Client: The target is a CheW-like domain-containing protein from Bacillaceae, with this sequence: MNDKFLLFDIKKSMYGMGIQNVVSIEKVTEASPFPNMPEYVVGMVQIRGQIIVVIDMSSLLYNNSSQIDNDTRFILVERNETVIALMVERANEIINIEENEIKPVHSIETGTETFIIGAALEENRIITILDIEKLLTSLQDIDAIRREIAEQNNEYINEK

The starting design is a 73-residue minibinder: MKKTYYILIFLRRRGKYSVFLLEELSARKSGFRFIFSAQVKAEELADTLKNIIDNLKDDDEVKFEFYIDEKNQ

Backbone model:
């Protein structure tokens, strides 16, 4: 298991995910809106020939969209052969965190934080560690999102 | 000034690789600055690595980490 974690900001709070779950980190591009998707879905983008759904992590976690600026990034992650872009406010630092440095925090005792592994203290920073696989599985609309991604990629291939 | 870089290579499904270039931060143990990432096919991997290394200084240190099992799903 790789002990490197990508750090990223959502509403000025710092989060981490294992870098082994990251396909790539991309500059943001304009997403095409798509109807009948959850509010946290920004839309779809094409990256390297693949149609990818963009999730605004600020909207998902805080019900409040963030402003897009030059620091905004897409973190591409994959679950069950589906690639999804997580839009975050910044993603430019990686750190090593040993498993024994991640401890449960009291706020993760509710059933709504099943995708929070715990928190790590790195120097003077508190980093909330996310299990991205559980996060994606916990989305109520994940099956509809996966179906739409598959349809859009099939339409893309047929137009080529 | 000598810098240390890590090149992380993850074997993904369908013969693709994720490549990350990180700069080790000298002021903080176990800290890295993200520089570059790409997902490439196997036939592109060697050229990708060559291009990364060609842009580094001769006396910079480069460490490689290869991961074969990136996901078990």
């Amino acid at each position: 298991m790789n002990d490197k974690f990508l750090l990223f900001d959502i509403k000025k709070s710092m989060y981490g995910m294992g870098i082994q779950n990251v396909v790539s980190i991309e500059k943001v591009t304009e997403a095409s809106p798509f109807p009948n998707m959850p509010e946290y879905v920004v839309g779809m983008v094409q990256i390297r020939g693949q149609i990818i759904v963009v999730i605004d992590m600020s909207s998902l976690l805080y019900n409040n969209s963030s402003q897009i600026d030059n620091d905004t990034r897409f973190i591409l992650v994959e679950r069950n052969e589906t690639v999804i872009a997580l839009m975050v406010e910044r993603a430019n630092e990686i750190i090593n965190i040993e498993e024994n440095e991640i401890k449960p925090v009291h706020s993760i005792e509710t059933g709504t934080e099943t995708f929070i592994i715990g928190a790590a203290l790195e120097e003077n920073r508190i980093i909330t560690i996310l299990d991205i696989e559980k996060l994606l599985t916990s989305l109520q609309d994940i099956d509809a999102i996966r179906r739409e991604i598959a349809e859009q990629n099939n339409e893309y291939i047929n137009e080529k | 000034m000598k810098k240390t870089y890590y090149i992380l290579i993850f074997l993904r499904r369908r013969g693709k690789y994720s490549v990350f270039l990180l700069e080790e931060l000298s002021a903080r143990k176990s800290g890295f600055r993200f520089i570059f990432s790409a997902q490439v096919k196997a036939e592109e991997l060697a050229d990708t690595l060559k291009n990364i290394i060609d842009n580094l200084k001769d006396d910079d240190e480069v460490k490689f980490e290869f991961y074969i099992d990136e996901k078990n799903q």

Where do they meet?

Consultant: The binder's third strand and the preceding loop pair with the target's backbone at Asn92, Ile94 and Asn96. The site also includes the target's Lys4, a largely hydrophobic stretch from Ile19 to Ile25, and several glutamates. All structures and binding changes here come from computation, not measurement. Each trial alters the best design so far, which we call the template.

Client: Does Tyr6Trp + Ser30Trp tend to improve or spoil binding?

Consultant: It is predicted to spoil it. On the binder's first strand, Tyr6 grazes target Lys4, while tryptophan finds no lasting contact. In the loop, Trp30 only repeats serine's packing and backbone hydrogen bond with target Asn96, so the added bulk seems to buy nothing.

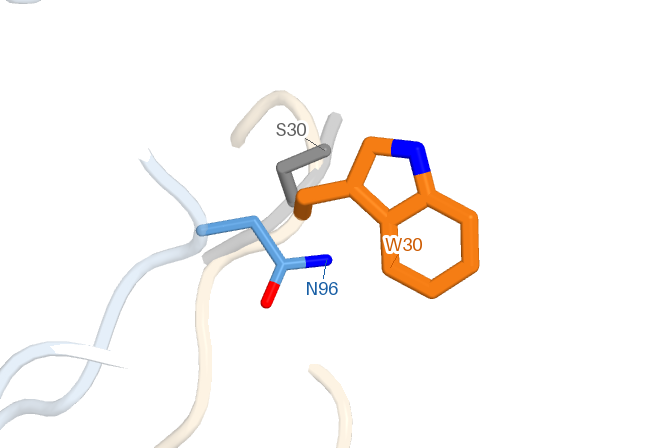
Ser30Trp beside target Asn96, with the old side chain gray, the new one orange and target residues blue. Each close-up shows one of several predicted models, with close polar atoms joined by dashes; only those that persist from model to model count as bonds in the text.

Client: Will the target be bound less tightly after Phe10Trp + Arg13Tyr?

Consultant: Yes, less tightly, by prediction. Trp10 rests on target Ile19 and Gln20 as phenylalanine does. Tyr13 still lies against target Glu81 but loses arginine's hydrogen bond to that backbone and its salt bridge to target Glu78. The missing charge is a plausible cause.

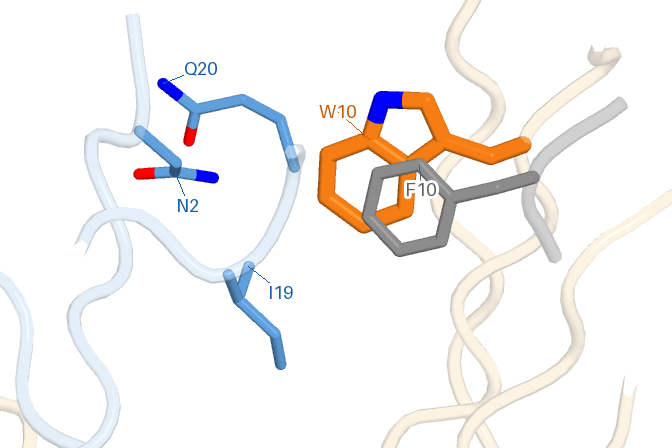
Phe10Trp with target Asn2, Ile19 and Gln20.

Client: Imagine the template with Phe10Arg + Ser30Glu + Phe32Val + Glu70Pro. How would its affinity compare?

Consultant: Its predicted affinity is far lower, and no reliable complex emerges. In the template, Phe10 covers target Ile19, Ser30 meets target Asn96, Phe32 lies across target Lys4, Ile94 and Asn96, and Glu70 has no regular partner. Removing both rings may strip too much hydrophobic surface, but no single substitution can be blamed.

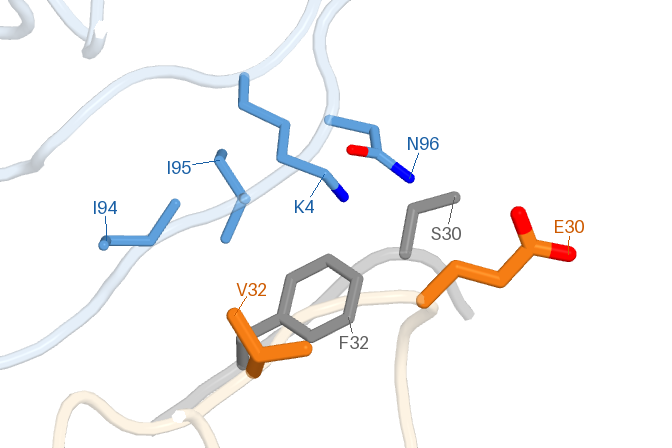
Phe32Val and Ser30Glu with target Lys4, Ile94, Ile95 and Asn96.

Client: Claim: the Tyr6Glu + Ser30His + Phe34Glu + Lys71Arg variant and the template bind about equally. True or false?

Consultant: False; the variant is predicted to bind better and becomes the template. Glu6 turns a glancing contact with target Lys4 into a salt bridge, and the previously unengaged position 71 forms another with target Glu133. His30 and Glu34 keep their predecessors' contacts, though Phe32 leaves target Asn96. The new charge pairs may explain the gain, but neither is tested alone.

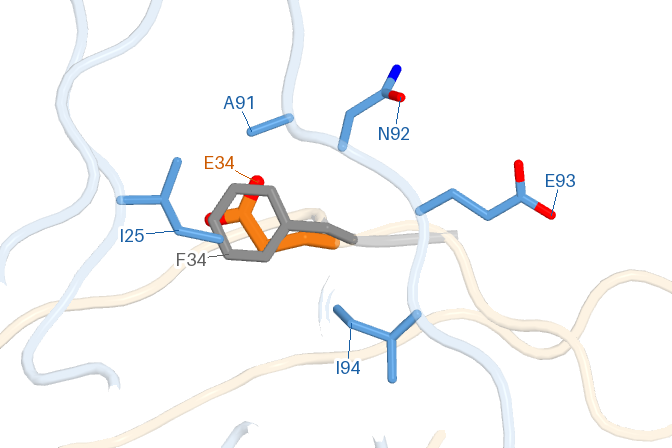
Phe34Glu with target Ile25 and Ala91 through Ile94.

Client: Is binding worse or better with Ser18Glu + Phe32Tyr + Glu65Trp + Tyr67Met?

Consultant: Far worse in the prediction, with no dependable placement of the binder. The substitutions disturb Ser18's hydrogen bond to the backbone of target Val23, Phe32's seat on target Lys4 and Ile94, Glu65's salt bridge to that lysine and Tyr67's contact with target Asn2. Which matters most is unresolved.

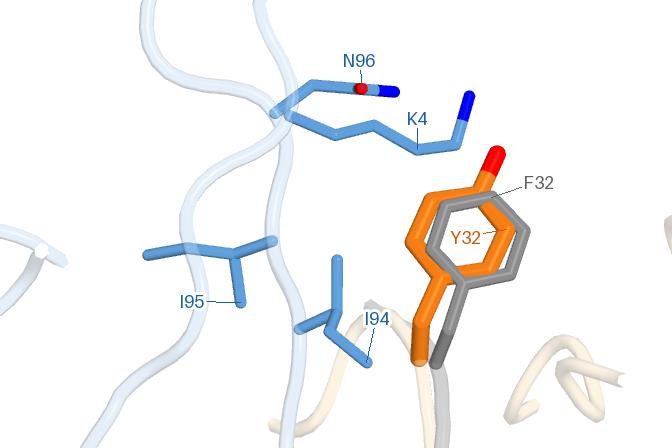
Phe32Tyr, laid onto the template's pose, with target Lys4, Ile94, Ile95 and Asn96.

Client: Does Phe32Asp alone tend to help or harm binding?

Consultant: It is predicted to harm it greatly. Aspartate keeps the backbone hydrogen bond to target Ile94 but loses the ring's packing against that residue and Lys4. The binder's Leu8, Leu22 and His30 also shed contacts. The ring apparently anchors a hydrophobic cluster that a short, charged side chain cannot support.

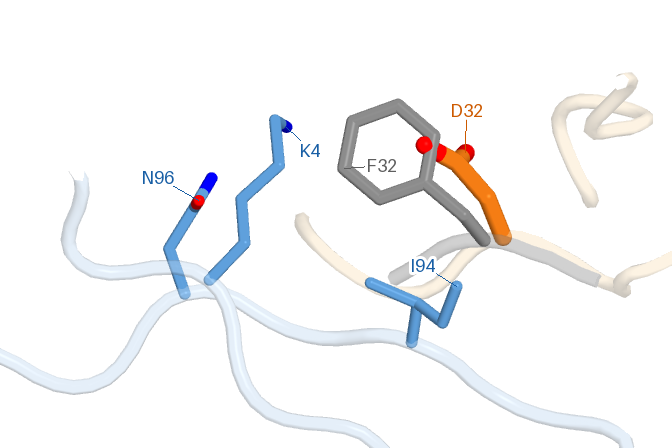
Phe32Asp with target Lys4, Ile94 and Asn96.

Client: Will the target be held less tightly after His30Thr?

Consultant: No, about equally tightly in the model, so His30 stays. Threonine stops packing against target Asn96 but keeps the backbone hydrogen bond, which suggests the main chain matters most here. The binder's Glu34 also slips off target Ile94 and Glu65 loses target Lys4, at no evident cost.

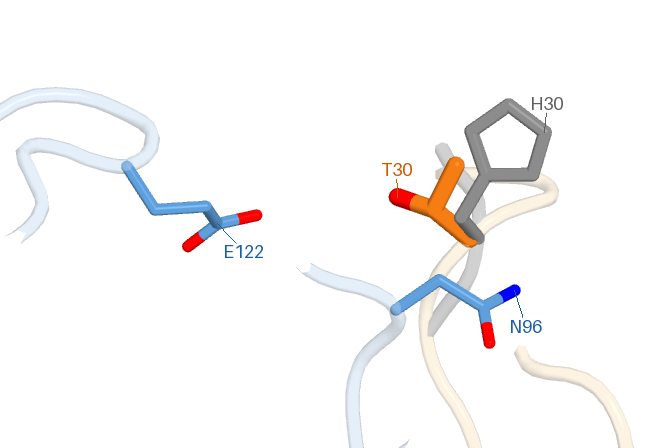
His30Thr with target Asn96 and Glu122.

Client: Suppose the only difference is Arg33Pro. How does affinity compare?

Consultant: Predicted affinity is far lower, and the complex becomes uncertain. Arg33 only brushes target Asn92, but it sits between binder residues 32 and 34, which both bond to the target's backbone. Proline lacks an amide hydrogen and restricts the chain, so it probably distorts this pairing strand.

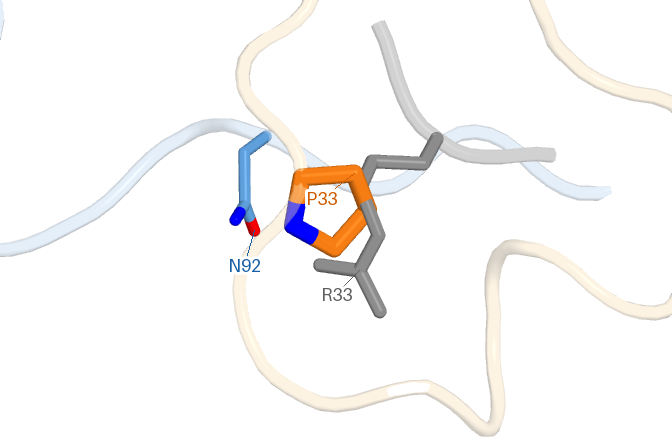
Arg33Pro, laid onto the template's pose, beside target Asn92.

Client: Claim: Arg33Tyr binds about as well as the template. True or false?

Consultant: True, as predicted, and the template stands. Tyrosine trades the faint contact with target Asn92 for packing on target Glu93, while the binder's Glu34 loses touch with target Ile94. Arginine itself seems dispensable, provided its replacement suits a strand.

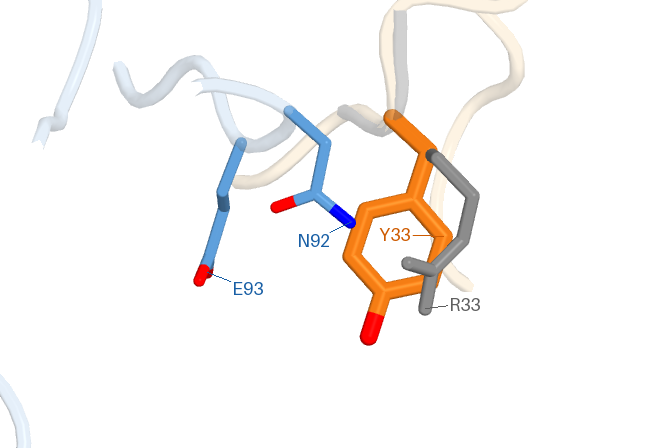
Arg33Tyr with target Asn92 and Glu93.

Client: Is binding worse or better with Glu34Leu?

Consultant: Better, by prediction, and Leu34 enters the template. Both side chains lie against target Ile25, Asn92 and Ile94, with the same backbone bond to Asn92. The likely difference is chemical: leucine suits two isoleucines better than a carboxylate, which is costly to shield from water. The binder's Ser37 also shifts from target Ser24 to Ile25, and Arg28 settles against target Glu122.

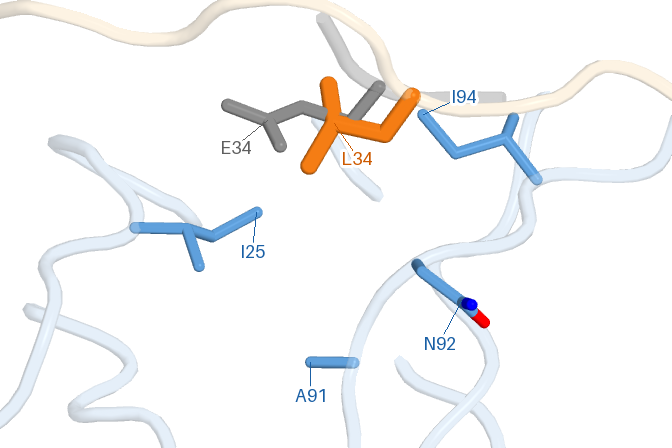
Glu34Leu with target Ile25, Ala91, Asn92 and Ile94.

Client: Does Arg14Trp + Arg28Trp + Lys29Gln + Tyr67His tend to strengthen or weaken binding?

Consultant: It is expected to weaken it. Trp14 packs against target Glu78 but gives up a salt bridge to Glu81. Trp28 abandons arginine's bridges to target Glu93, Glu122 and Glu123, and Gln29 loses a light touch on that patch. His67 stays on target Asn2, and His30 gains a hydrogen bond to target Glu123. Withdrawing positive charge from acidic surfaces probably outweighs that gain.

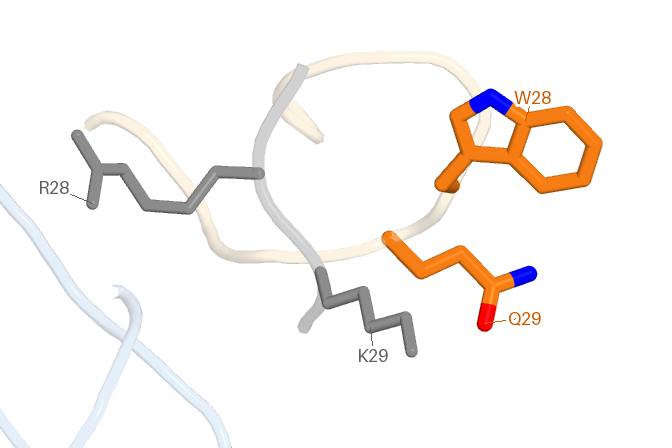
Arg28Trp and Lys29Gln, with the old binder laid onto the new pose and no target residue near enough to draw.

Client: Will binding be looser after Leu8Ser + Phe10Tyr + Phe20Thr + Arg33Gln?

Consultant: Yes, much looser in the model. Leu8 covers target Lys4 and Ile19, and Phe20 covers target Ile19 and Val22; their small polar replacements reach none of these. Tyr10 keeps the old ring's contacts, and Gln33 adds a hydrogen bond to the backbone of target Asn92. Uncovering the hydrophobic patch is the likeliest cause.

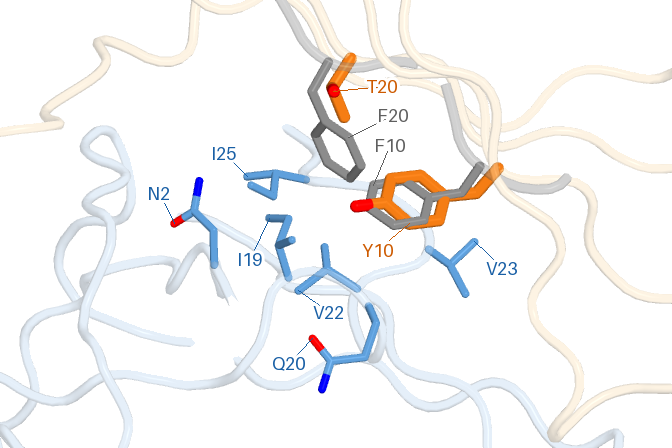
Phe10Tyr and Phe20Thr with target Asn2, Ile19, Gln20, Val22, Val23 and Ile25.

Client: Picture the template with Glu6Asp + Phe10Tyr + Arg13Met + Arg28Leu. How would its affinity compare?

Consultant: Far lower, as computed. The shorter Asp6 loses the salt bridge to target Lys4, Met13 loses the one to target Glu78, and Leu28 merely skims target Glu123 where arginine engages the glutamate cluster. Tyr10 keeps target Gln20 but leaves Ile19. Both charge and reach seem to count, though their shares cannot be separated.

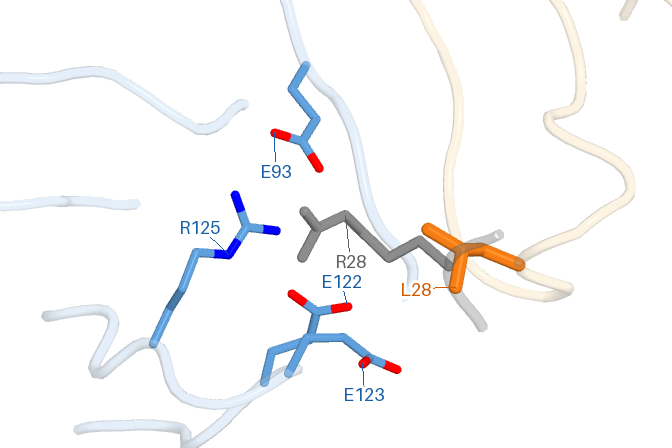
Arg28Leu with target Glu93, Glu122, Glu123 and Arg125.

Client: Claim: Arg13Glu + Leu22Lys + Leu25Met + Ala27Lys leaves binding about the same. True or false?

Consultant: False; predicted binding is far worse. Glu13 replaces a salt bridge with negative charge beside target Glu78 and Glu81. Lys22 still touches target Ile94 but brings positive charge to target Lys4, where leucine packs, and the binder's Glu6 loses its bridge there. Met25 settles on target Glu93, and Lys27, like alanine, only grazes target Glu123. Repulsion at both sites is a reasonable explanation.

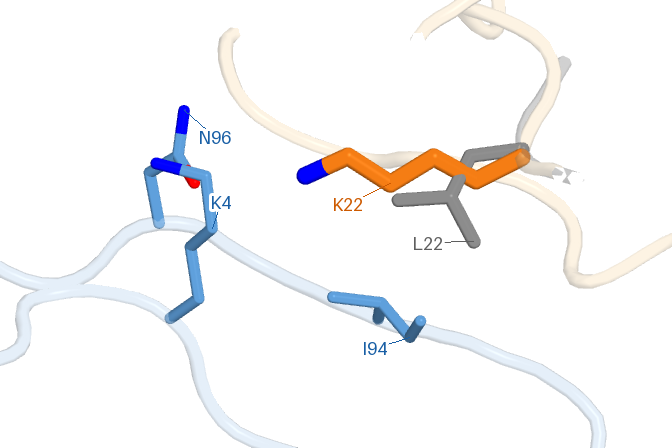
Leu22Lys with target Lys4, Ile94 and Asn96.

Client: Is binding worse or better with Glu44Asp?

Consultant: Neither; the prediction is about unchanged, and Glu44 stays. This position lies in the binder's helix, and neither acid holds a persistent target contact here, so shortening it probably has little to disturb.

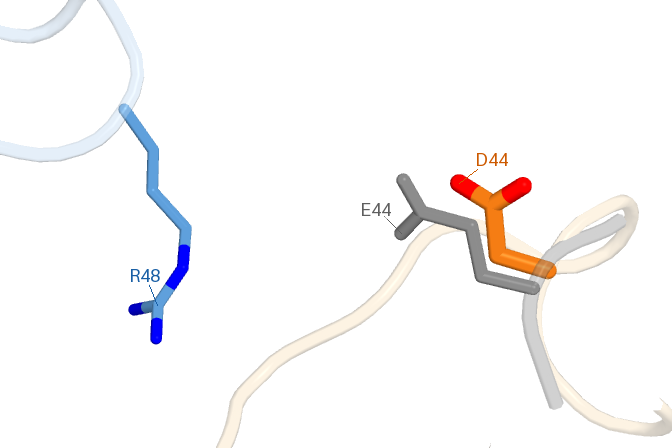
Glu44Asp with target Arg48.

Client: Does Ser18Val + Leu22Phe tend to improve or spoil binding?

Consultant: It is predicted to spoil it severely, leaving no trustworthy arrangement. Both lie on the binder's second strand. Valine lacks the hydroxyl that Ser18 offers the backbone of target Val23, and phenylalanine may crowd the space Leu22 fills against target Lys4 and Ile94. Either could be responsible.

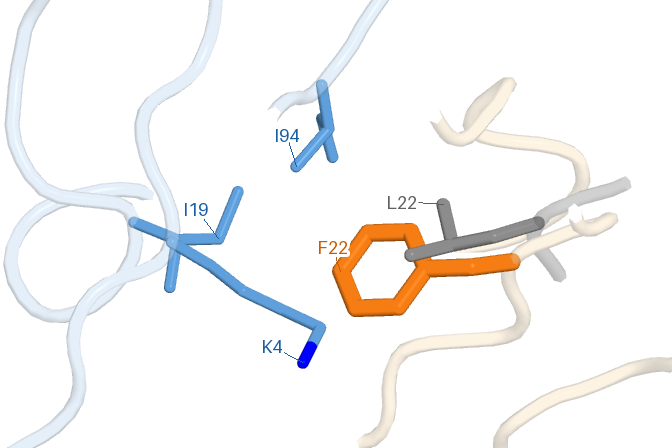
Leu22Phe with target Lys4, Ile19 and Ile94.

Client: Will the target be bound less tightly after Ala38Tyr + Arg71Lys?

Consultant: Yes, less tightly in the model. Tyr38, like alanine, only skims target Val23 and Ser24, adding a faint touch on Arg48. Lys71 keeps the salt bridge to target Glu133 but loses the hydrogen bond to target Asn21. Arginine's broader head may serve both partners better, though the tyrosine could also contribute.

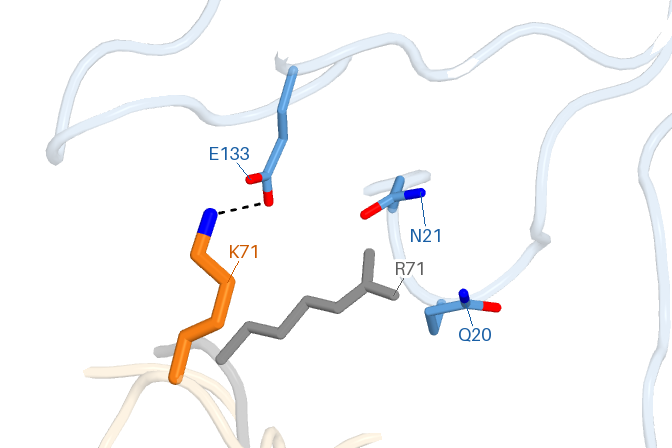
Arg71Lys with target Gln20, Asn21 and Glu133.

Client: Imagine changing only His30Arg. How would affinity compare?

Consultant: Predicted affinity is comparable, so the template keeps histidine. Arginine preserves the contacts with target Asn96 and adds a salt bridge to target Glu101, while the binder's Arg28 stops packing on target Glu122. An extra charge pair need not pay, perhaps because water competes for it.

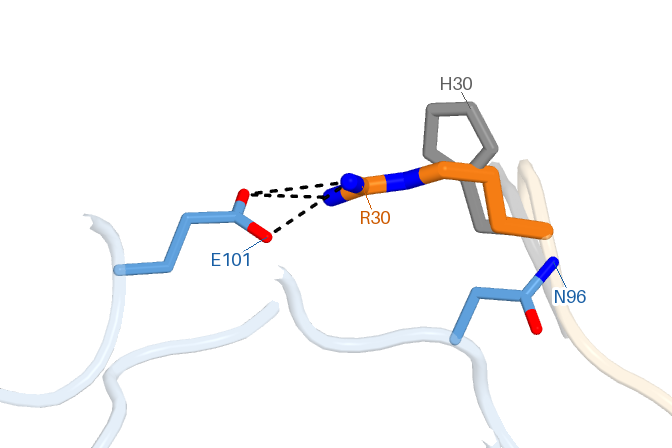
His30Arg with target Asn96 and Glu101.

Client: Claim: Phe10His + Gln39Asn binds about as well as the template. True or false?

Consultant: False; it is predicted to bind better and becomes the template. His10 keeps target Gln20 and exchanges Ile19 for Met1. Asn39 stays on target Val23, and its backbone gains a hydrogen bond to target Arg48. The binder's Arg12 trades hydrogen bonds to the target's backbone for packing on Val23 and a salt bridge to Glu78, while Ser18 gains a bond to the backbone of target Val22. The benefit may lie in this rearrangement, and neither substitution can take sole credit.

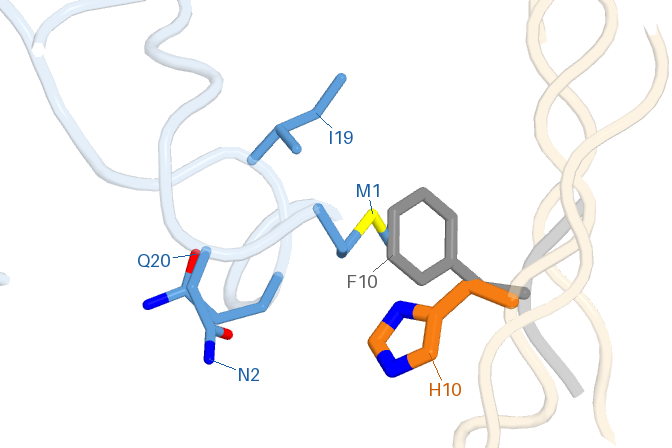
Phe10His with target Met1, Asn2, Ile19 and Gln20.

Client: Which design is best overall?

Consultant: That one, carrying Tyr6Glu + Phe10His + Ser30His + Phe34Leu + Gln39Asn + Lys71Arg. It has a confidently modelled interface and is predicted to bind far better than the start. Its sequence is: MKKTYEILIHLRRRGKYSVFLLEELSARKHGFRLIFSANVKAEELADTLKNIIDNLKDDDEVKFEFYIDERNQ

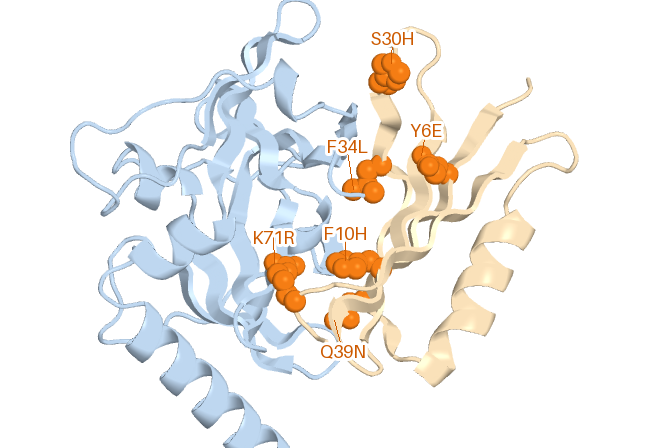
The final complex, with the target pale blue, the binder pale orange and side chains that differ from the start as orange spheres.

Client: What does this target want from a binder?

Consultant: The predictions favor an intact strand paired with the target's Asn92 to Asn96, backed by hydrophobic side chains. Single substitutions support phenylalanine over aspartate at binder position 32, and leucine over glutamate at 34. Combined trials suggest keeping Leu8, Phe20 and Leu22 over the target's Lys4, Ile19, Val22 and Ile94, and Ser18 for hydrogen bonding to its backbone.

Around that core, they favor long, complementary charges on the binder: Glu6 for target Lys4, Arg13 for Glu78, Arg28 for Glu93, Glu122 and Glu123, and Arg71 for Glu133 and Asn21. His10 and Asn39 are favored as a pair, while binder positions 30, 33 and 44 allow some variation. The predictions argue against proline in the pairing strand, small polar or charged residues in the hydrophobic core, and like charges facing the target's Lys4 or Glu78.